# Editing a nanobody against the UPF0434 protein GEMMAAP_01625

The target was the bacterial UPF0434 protein GEMMAAP_01625, or possibly one domain of it.

Target sequence: MSLAPELLKILVCPKSKAPLEYHAGPPEVLVCRESRLVYKVQDGIPVMLIEEAEPLDDAMYPPAA

The site lay mostly in loops, comprising target L3, L11 to P14 and Q42 to L49. Helices contributed L7, I10 and E52, and a strand contributed K40.

Starting nanobody (VHH): QVQLVESGGGLVQAGGSLTLSCVASGRTFRYLDMGWFRQAPGKEREFVAAISSSGGTTNYADSVKGRFTISRDDAKNTVYLQMNSLKPEETAVYYCAASPQAYDDYDEEDYFYWGQGTQVTVSS

In each round, a script edited the incumbent, the best design so far. All structures and outcomes were computed, and none was tested by experiment. Residues are numbered sequentially along each chain, not by an antibody scheme, and all edits refer to the binder.

## Round 1: P100L

P100L, in CDR3, was predicted to weaken binding. Neither the starting design nor the variant could be placed reliably on the target, so contacts offered no explanation. Proline restricts the backbone, and leucine may have loosened a useful loop shape.

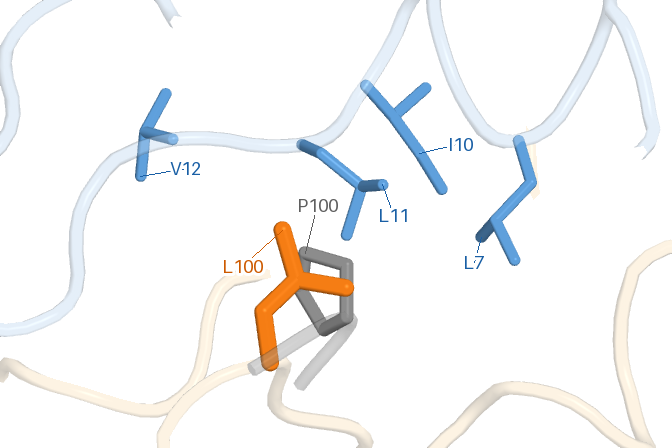
P100L near target L7, I10, L11 and V12, with the old binder laid onto the new pose (old side chain gray, new one orange, target residues blue). Throughout, dashed lines are the polar contacts of just the one model drawn; the description keeps to bonds found in a majority of the models.

## Round 2: R27Q

Predicted affinity fell with R27Q in CDR1. The edit removed a positive charge while keeping a polar side chain. The binding mode was uncertain before and after, so the loss could not be tied to a contact.

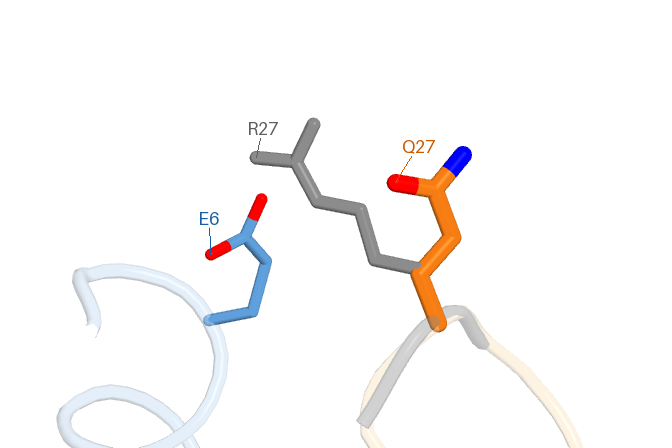
R27Q near target E6, with the old binder superimposed on the new pose.

## Round 3: R27S/Y113K

R27S/Y113K left predicted binding essentially unchanged. Unlike the incumbent, the variant had contacts that could be assigned: S27 in CDR1 grazed target Q42 and D43, while K113 in CDR3 found no lasting partner. The pair brought no clear gain and was not kept.

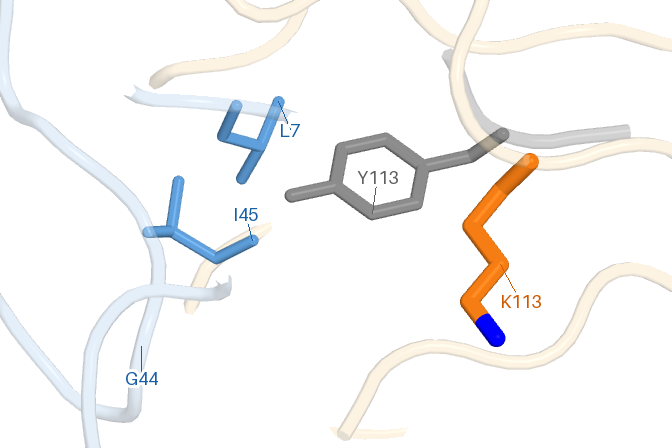
Y113K with target L7, G44 and I45.

## Round 4: Y31Q/S53N

Y31Q/S53N was predicted to be harmful. Amide side chains replaced an aromatic ring in CDR1 and a small hydroxyl side chain in CDR2. Neither design had a dependable pose, and the effects of the two edits could not be separated.

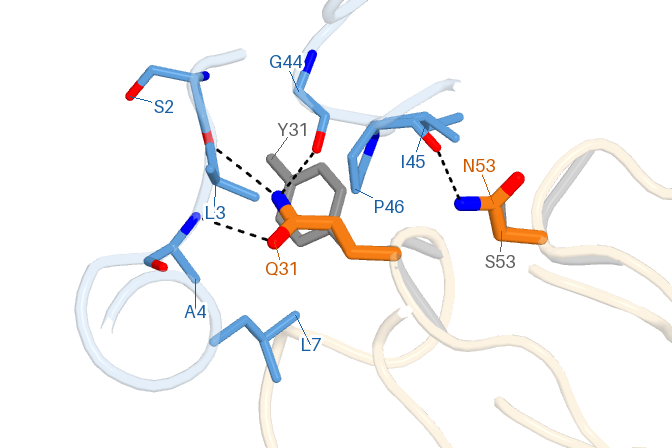
Y31Q/S53N near target L3, L7, I45 and P46, with the old binder laid onto the new pose.

## Round 5: R27Y/Y103F

Predicted binding was reduced by R27Y/Y103F. CDR1 traded a charge for an aromatic ring, and a CDR3 tyrosine lost its hydroxyl. The interface remained too uncertain to explain the result, and the starting design stayed the incumbent.

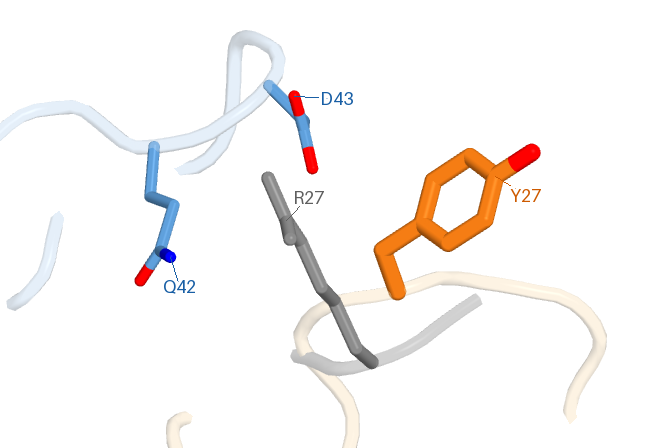
R27Y beside target Q42 and D43.

## Round 6: D110M/F112W

D110M/F112W, both in CDR3, was predicted to strengthen binding, and the variant became the incumbent. The previously uncertain complex now had a defined pose. Binder M110 rested against target I10, and binder W112 lay among target L3, L7, I10, L11 and P46.

Replacing a carboxylate with a nonpolar chain and enlarging an aromatic ring both plausibly suited this hydrophobic patch, although the gain could only be credited to the pair.

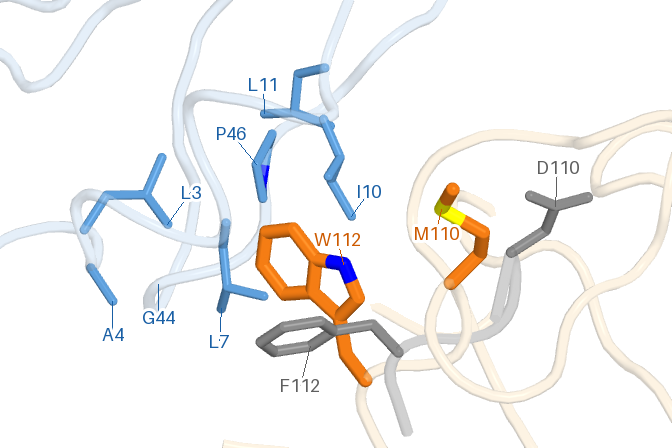
D110M/F112W with target L3, L7, I10, L11 and P46.

## Round 7: R27S/M110A

Predicted affinity fell sharply with R27S/M110A. In the incumbent, binder R27 formed a salt bridge with target D43, and binder M110 leaned on target I10. With both side chains shortened, the variant had no reliable pose. Loss of the charge pair, the nonpolar contact or both may have been responsible.

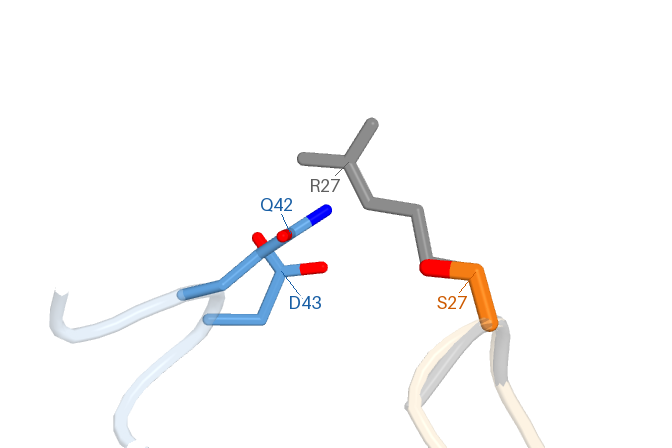
R27S near target Q42 and D43, with the variant laid onto the earlier design's pose.

## Round 8: S99A

S99A, in CDR3, was predicted to be helpful and was carried forward. Neither serine nor alanine made steady contact with the target, but interactions appeared elsewhere. Binder Y31 gained a hydrogen bond to target K40, while binder L32 and Y103 settled against target I45 and V12, respectively. The benefit was probably indirect, with removal of the hydroxyl adjusting how the loops sat.

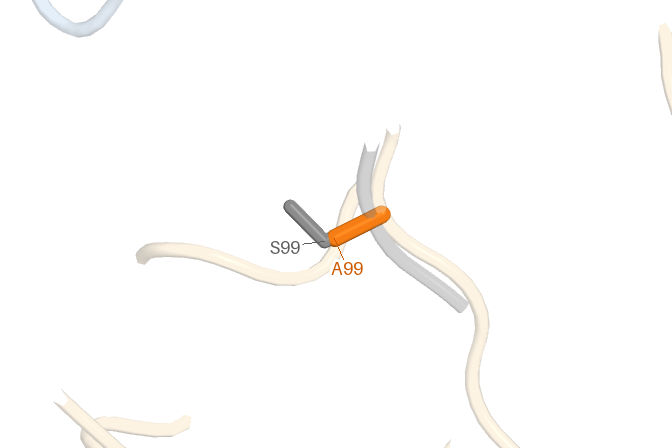
S99A, with no target residue close enough to be drawn.

## Round 9: L32K/Y103R

L32K/Y103R was predicted to destabilize the complex severely. L32 in CDR1 had contacted target I45, and Y103 in CDR3 had both lain against target V12 and hydrogen-bonded to its backbone. The variant lost its defined binding mode. Each edit put a positive charge beside a nonpolar target side chain, a likely mismatch, though neither was tested alone.

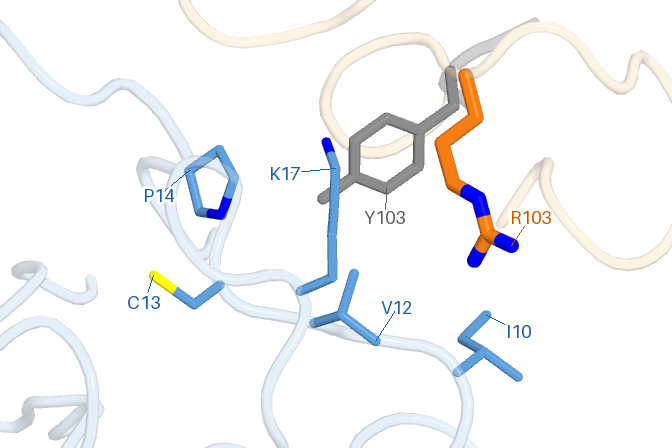
Y103R near target I10, V12, C13 and P14, with the variant superimposed on the earlier design's pose.

## Round 10: W112M

With W112M, predicted binding was reduced. The tryptophan had spanned target L3, L7, I10, L11 and P46, whereas methionine only brushed target E6, L7 and I10. A new contact between binder P100 and target L7 did not make up the difference. Hydrophobicity alone seemed insufficient here, since a thin, flexible chain covers less surface than a broad indole ring.

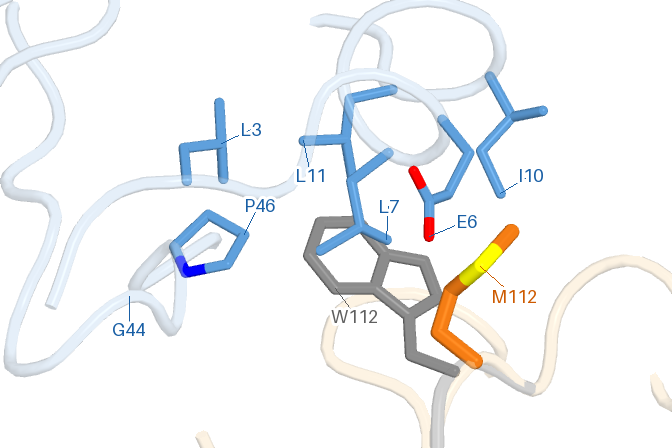
W112M among target L3, E6, L7, I10, L11 and P46.

## Round 11: L32V/M110V

L32V/M110V was predicted to weaken binding. Local contacts changed little: binder V32 still met target I45, and binder V110 only skimmed target I10, as M110 did by this stage. However, binder Y31 lost its hydrogen bond to target K40, and binder Y103 lost its packing against target V12. One or both of the shorter, β-branched side chains may have shifted the loops.

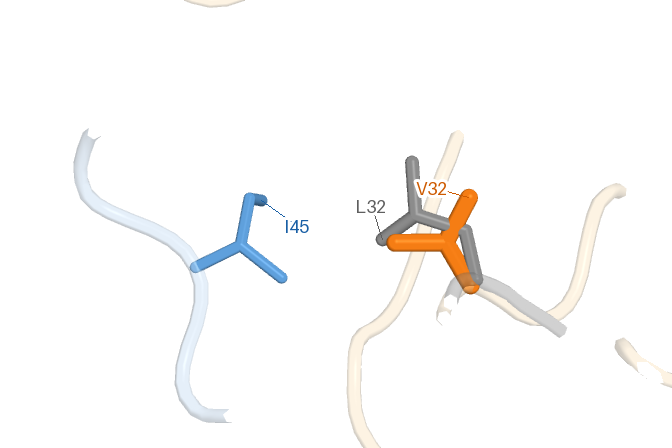
L32V beside target I45.

## Round 12: Y106E

Predicted affinity rose sharply with Y106E in CDR3, and the edit joined the incumbent. Neither tyrosine nor glutamate engaged the target persistently. Elsewhere, binder Y103 gained packing against target I10 and a hydrogen bond to its backbone, while binder Q101 lost its packing against target L11.

Glutamate may have favored a loop shape that seated Y103 better, perhaps by facing solvent. No direct contact accounted for so large a gain.

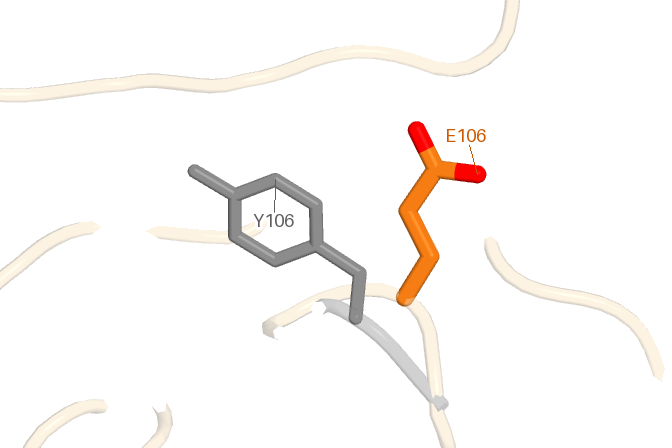
Y106E, with no target residue near enough to be shown.

## Round 13: Y103H

Y103H was predicted to be very harmful. The tyrosine had rested on target I10 and V12 and hydrogen-bonded to the I10 backbone, whereas the histidine variant could not be placed with confidence. Histidine is also aromatic, but its smaller, more polar ring probably could not supply the same reach and nonpolar surface.

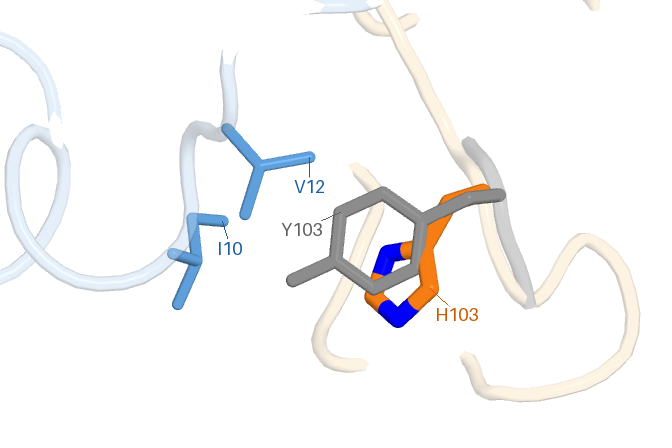
Y103H near target I10 and V12, with the variant laid onto the earlier design's pose.

## Round 14: L32F

L32F greatly reduced predicted binding. Binder L32 made only glancing contact with target I45 in this incumbent, yet phenylalanine left no dependable pose. So light a contact hardly explained the loss. The larger, rigid ring may have crowded neighboring residues and disturbed the binding loops.

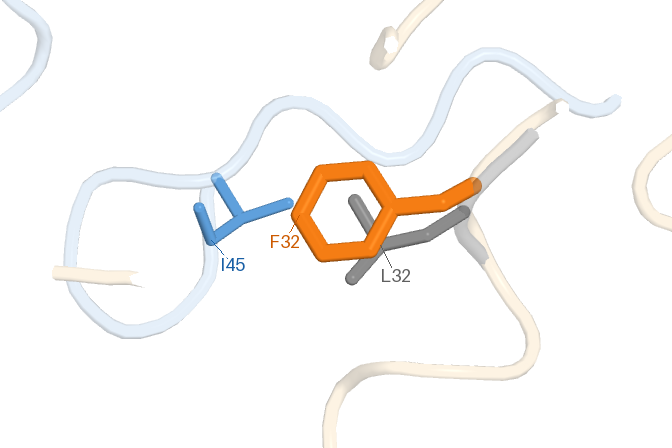
L32F next to target I45.

## Round 15: R30Y/W112M

R30Y/W112M was predicted to weaken binding substantially. R30 in CDR1 had formed a salt bridge with target E52, and binder W112 had covered target L3, L7, L11 and P46. The variant had no well-defined interface. W112M alone had been unfavorable in round 10, and losing the salt bridge may have added to the cost, but the different incumbents prevented a clean comparison.

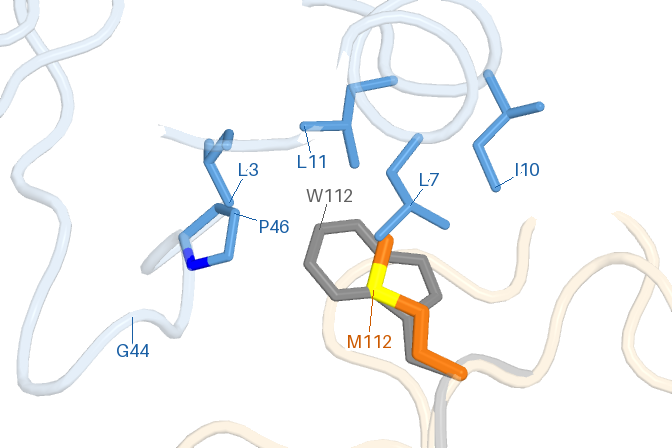
W112M near target L3, L7, L11 and P46, with the variant overlaid on the earlier design's pose.

## Round 16: Q101V

Predicted affinity fell steeply with Q101V in CDR3. The glutamine had hydrogen-bonded to the backbone of target V12 and lain against target V12 and M48. With valine, the pose became uncertain. Shorter, branched and lacking an amide, valine probably could not reproduce that mix of polar and nonpolar contact.

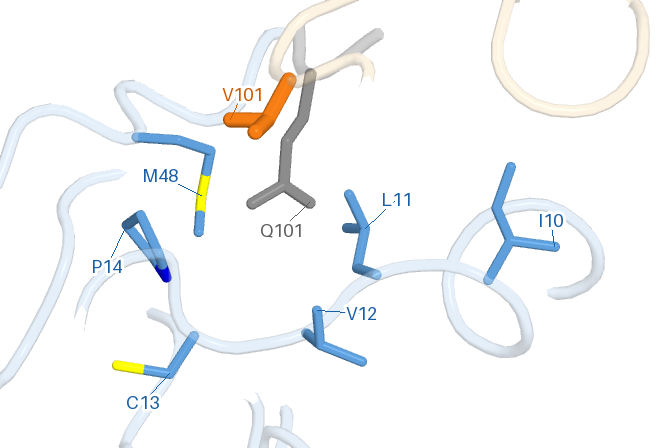
Q101V with target L11, V12, C13, P14 and M48.

## The best design

The best design was the incumbent from round 12, carrying S99A/Y106E/D110M/F112W. Its predicted binding was greatly improved over the start, and its interface was modelled with confidence.

Final sequence: QVQLVESGGGLVQAGGSLTLSCVASGRTFRYLDMGWFRQAPGKEREFVAAISSSGGTTNYADSVKGRFTISRDDAKNTVYLQMNSLKPEETAVYYCAAAPQAYDDEDEEMYWYWGQGTQVTVSS

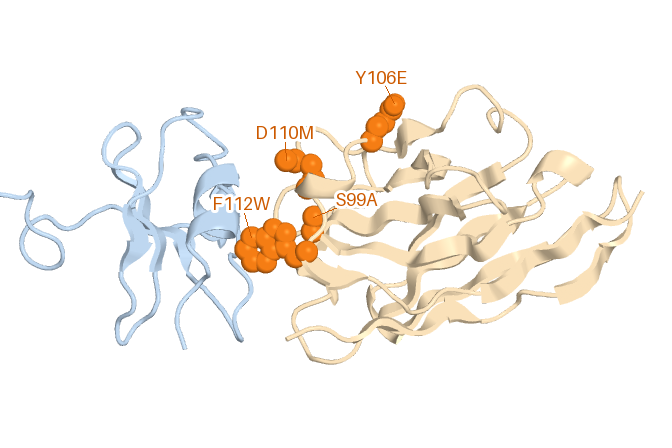
The whole final complex, with the target pale blue, the binder pale orange and the side chains of S99A/Y106E/D110M/F112W as orange spheres.

## What the target wants from a binder

The predictions favored a CDR3 that covered the target's hydrophobic surface and hydrogen-bonded to its backbone. Single edits supported a broad tryptophan at 112 over target L3, L7, L11 and P46, a tyrosine at 103 against target I10 and V12, and a glutamine at 101 reaching target V12 and M48. Binder P100 added contact with target P46, and binder V2, T28 and Y113 gathered around target I45.

At the charged parts of the site, the favored design paired binder R27 with target D43, binder R30 with target E52, and binder Y31 with target K40. That tyrosine also lay against target V47 and L49. Support for these CDR1 residues was less direct, coming mostly from combined edits.

Positions with little or no target contact also mattered. The predictions preferred alanine to serine at 99, glutamate to tyrosine at 106, and leucine to phenylalanine at 32, while methionine at 110 was supported only by paired edits. They argued against shrinking the aromatics at 103 and 112, replacing the amide at 101 with a short nonpolar branch, or adding bulk at 32. Less certainly, they disfavored removing the CDR1 arginines or placing positive charges against target V12 and I45.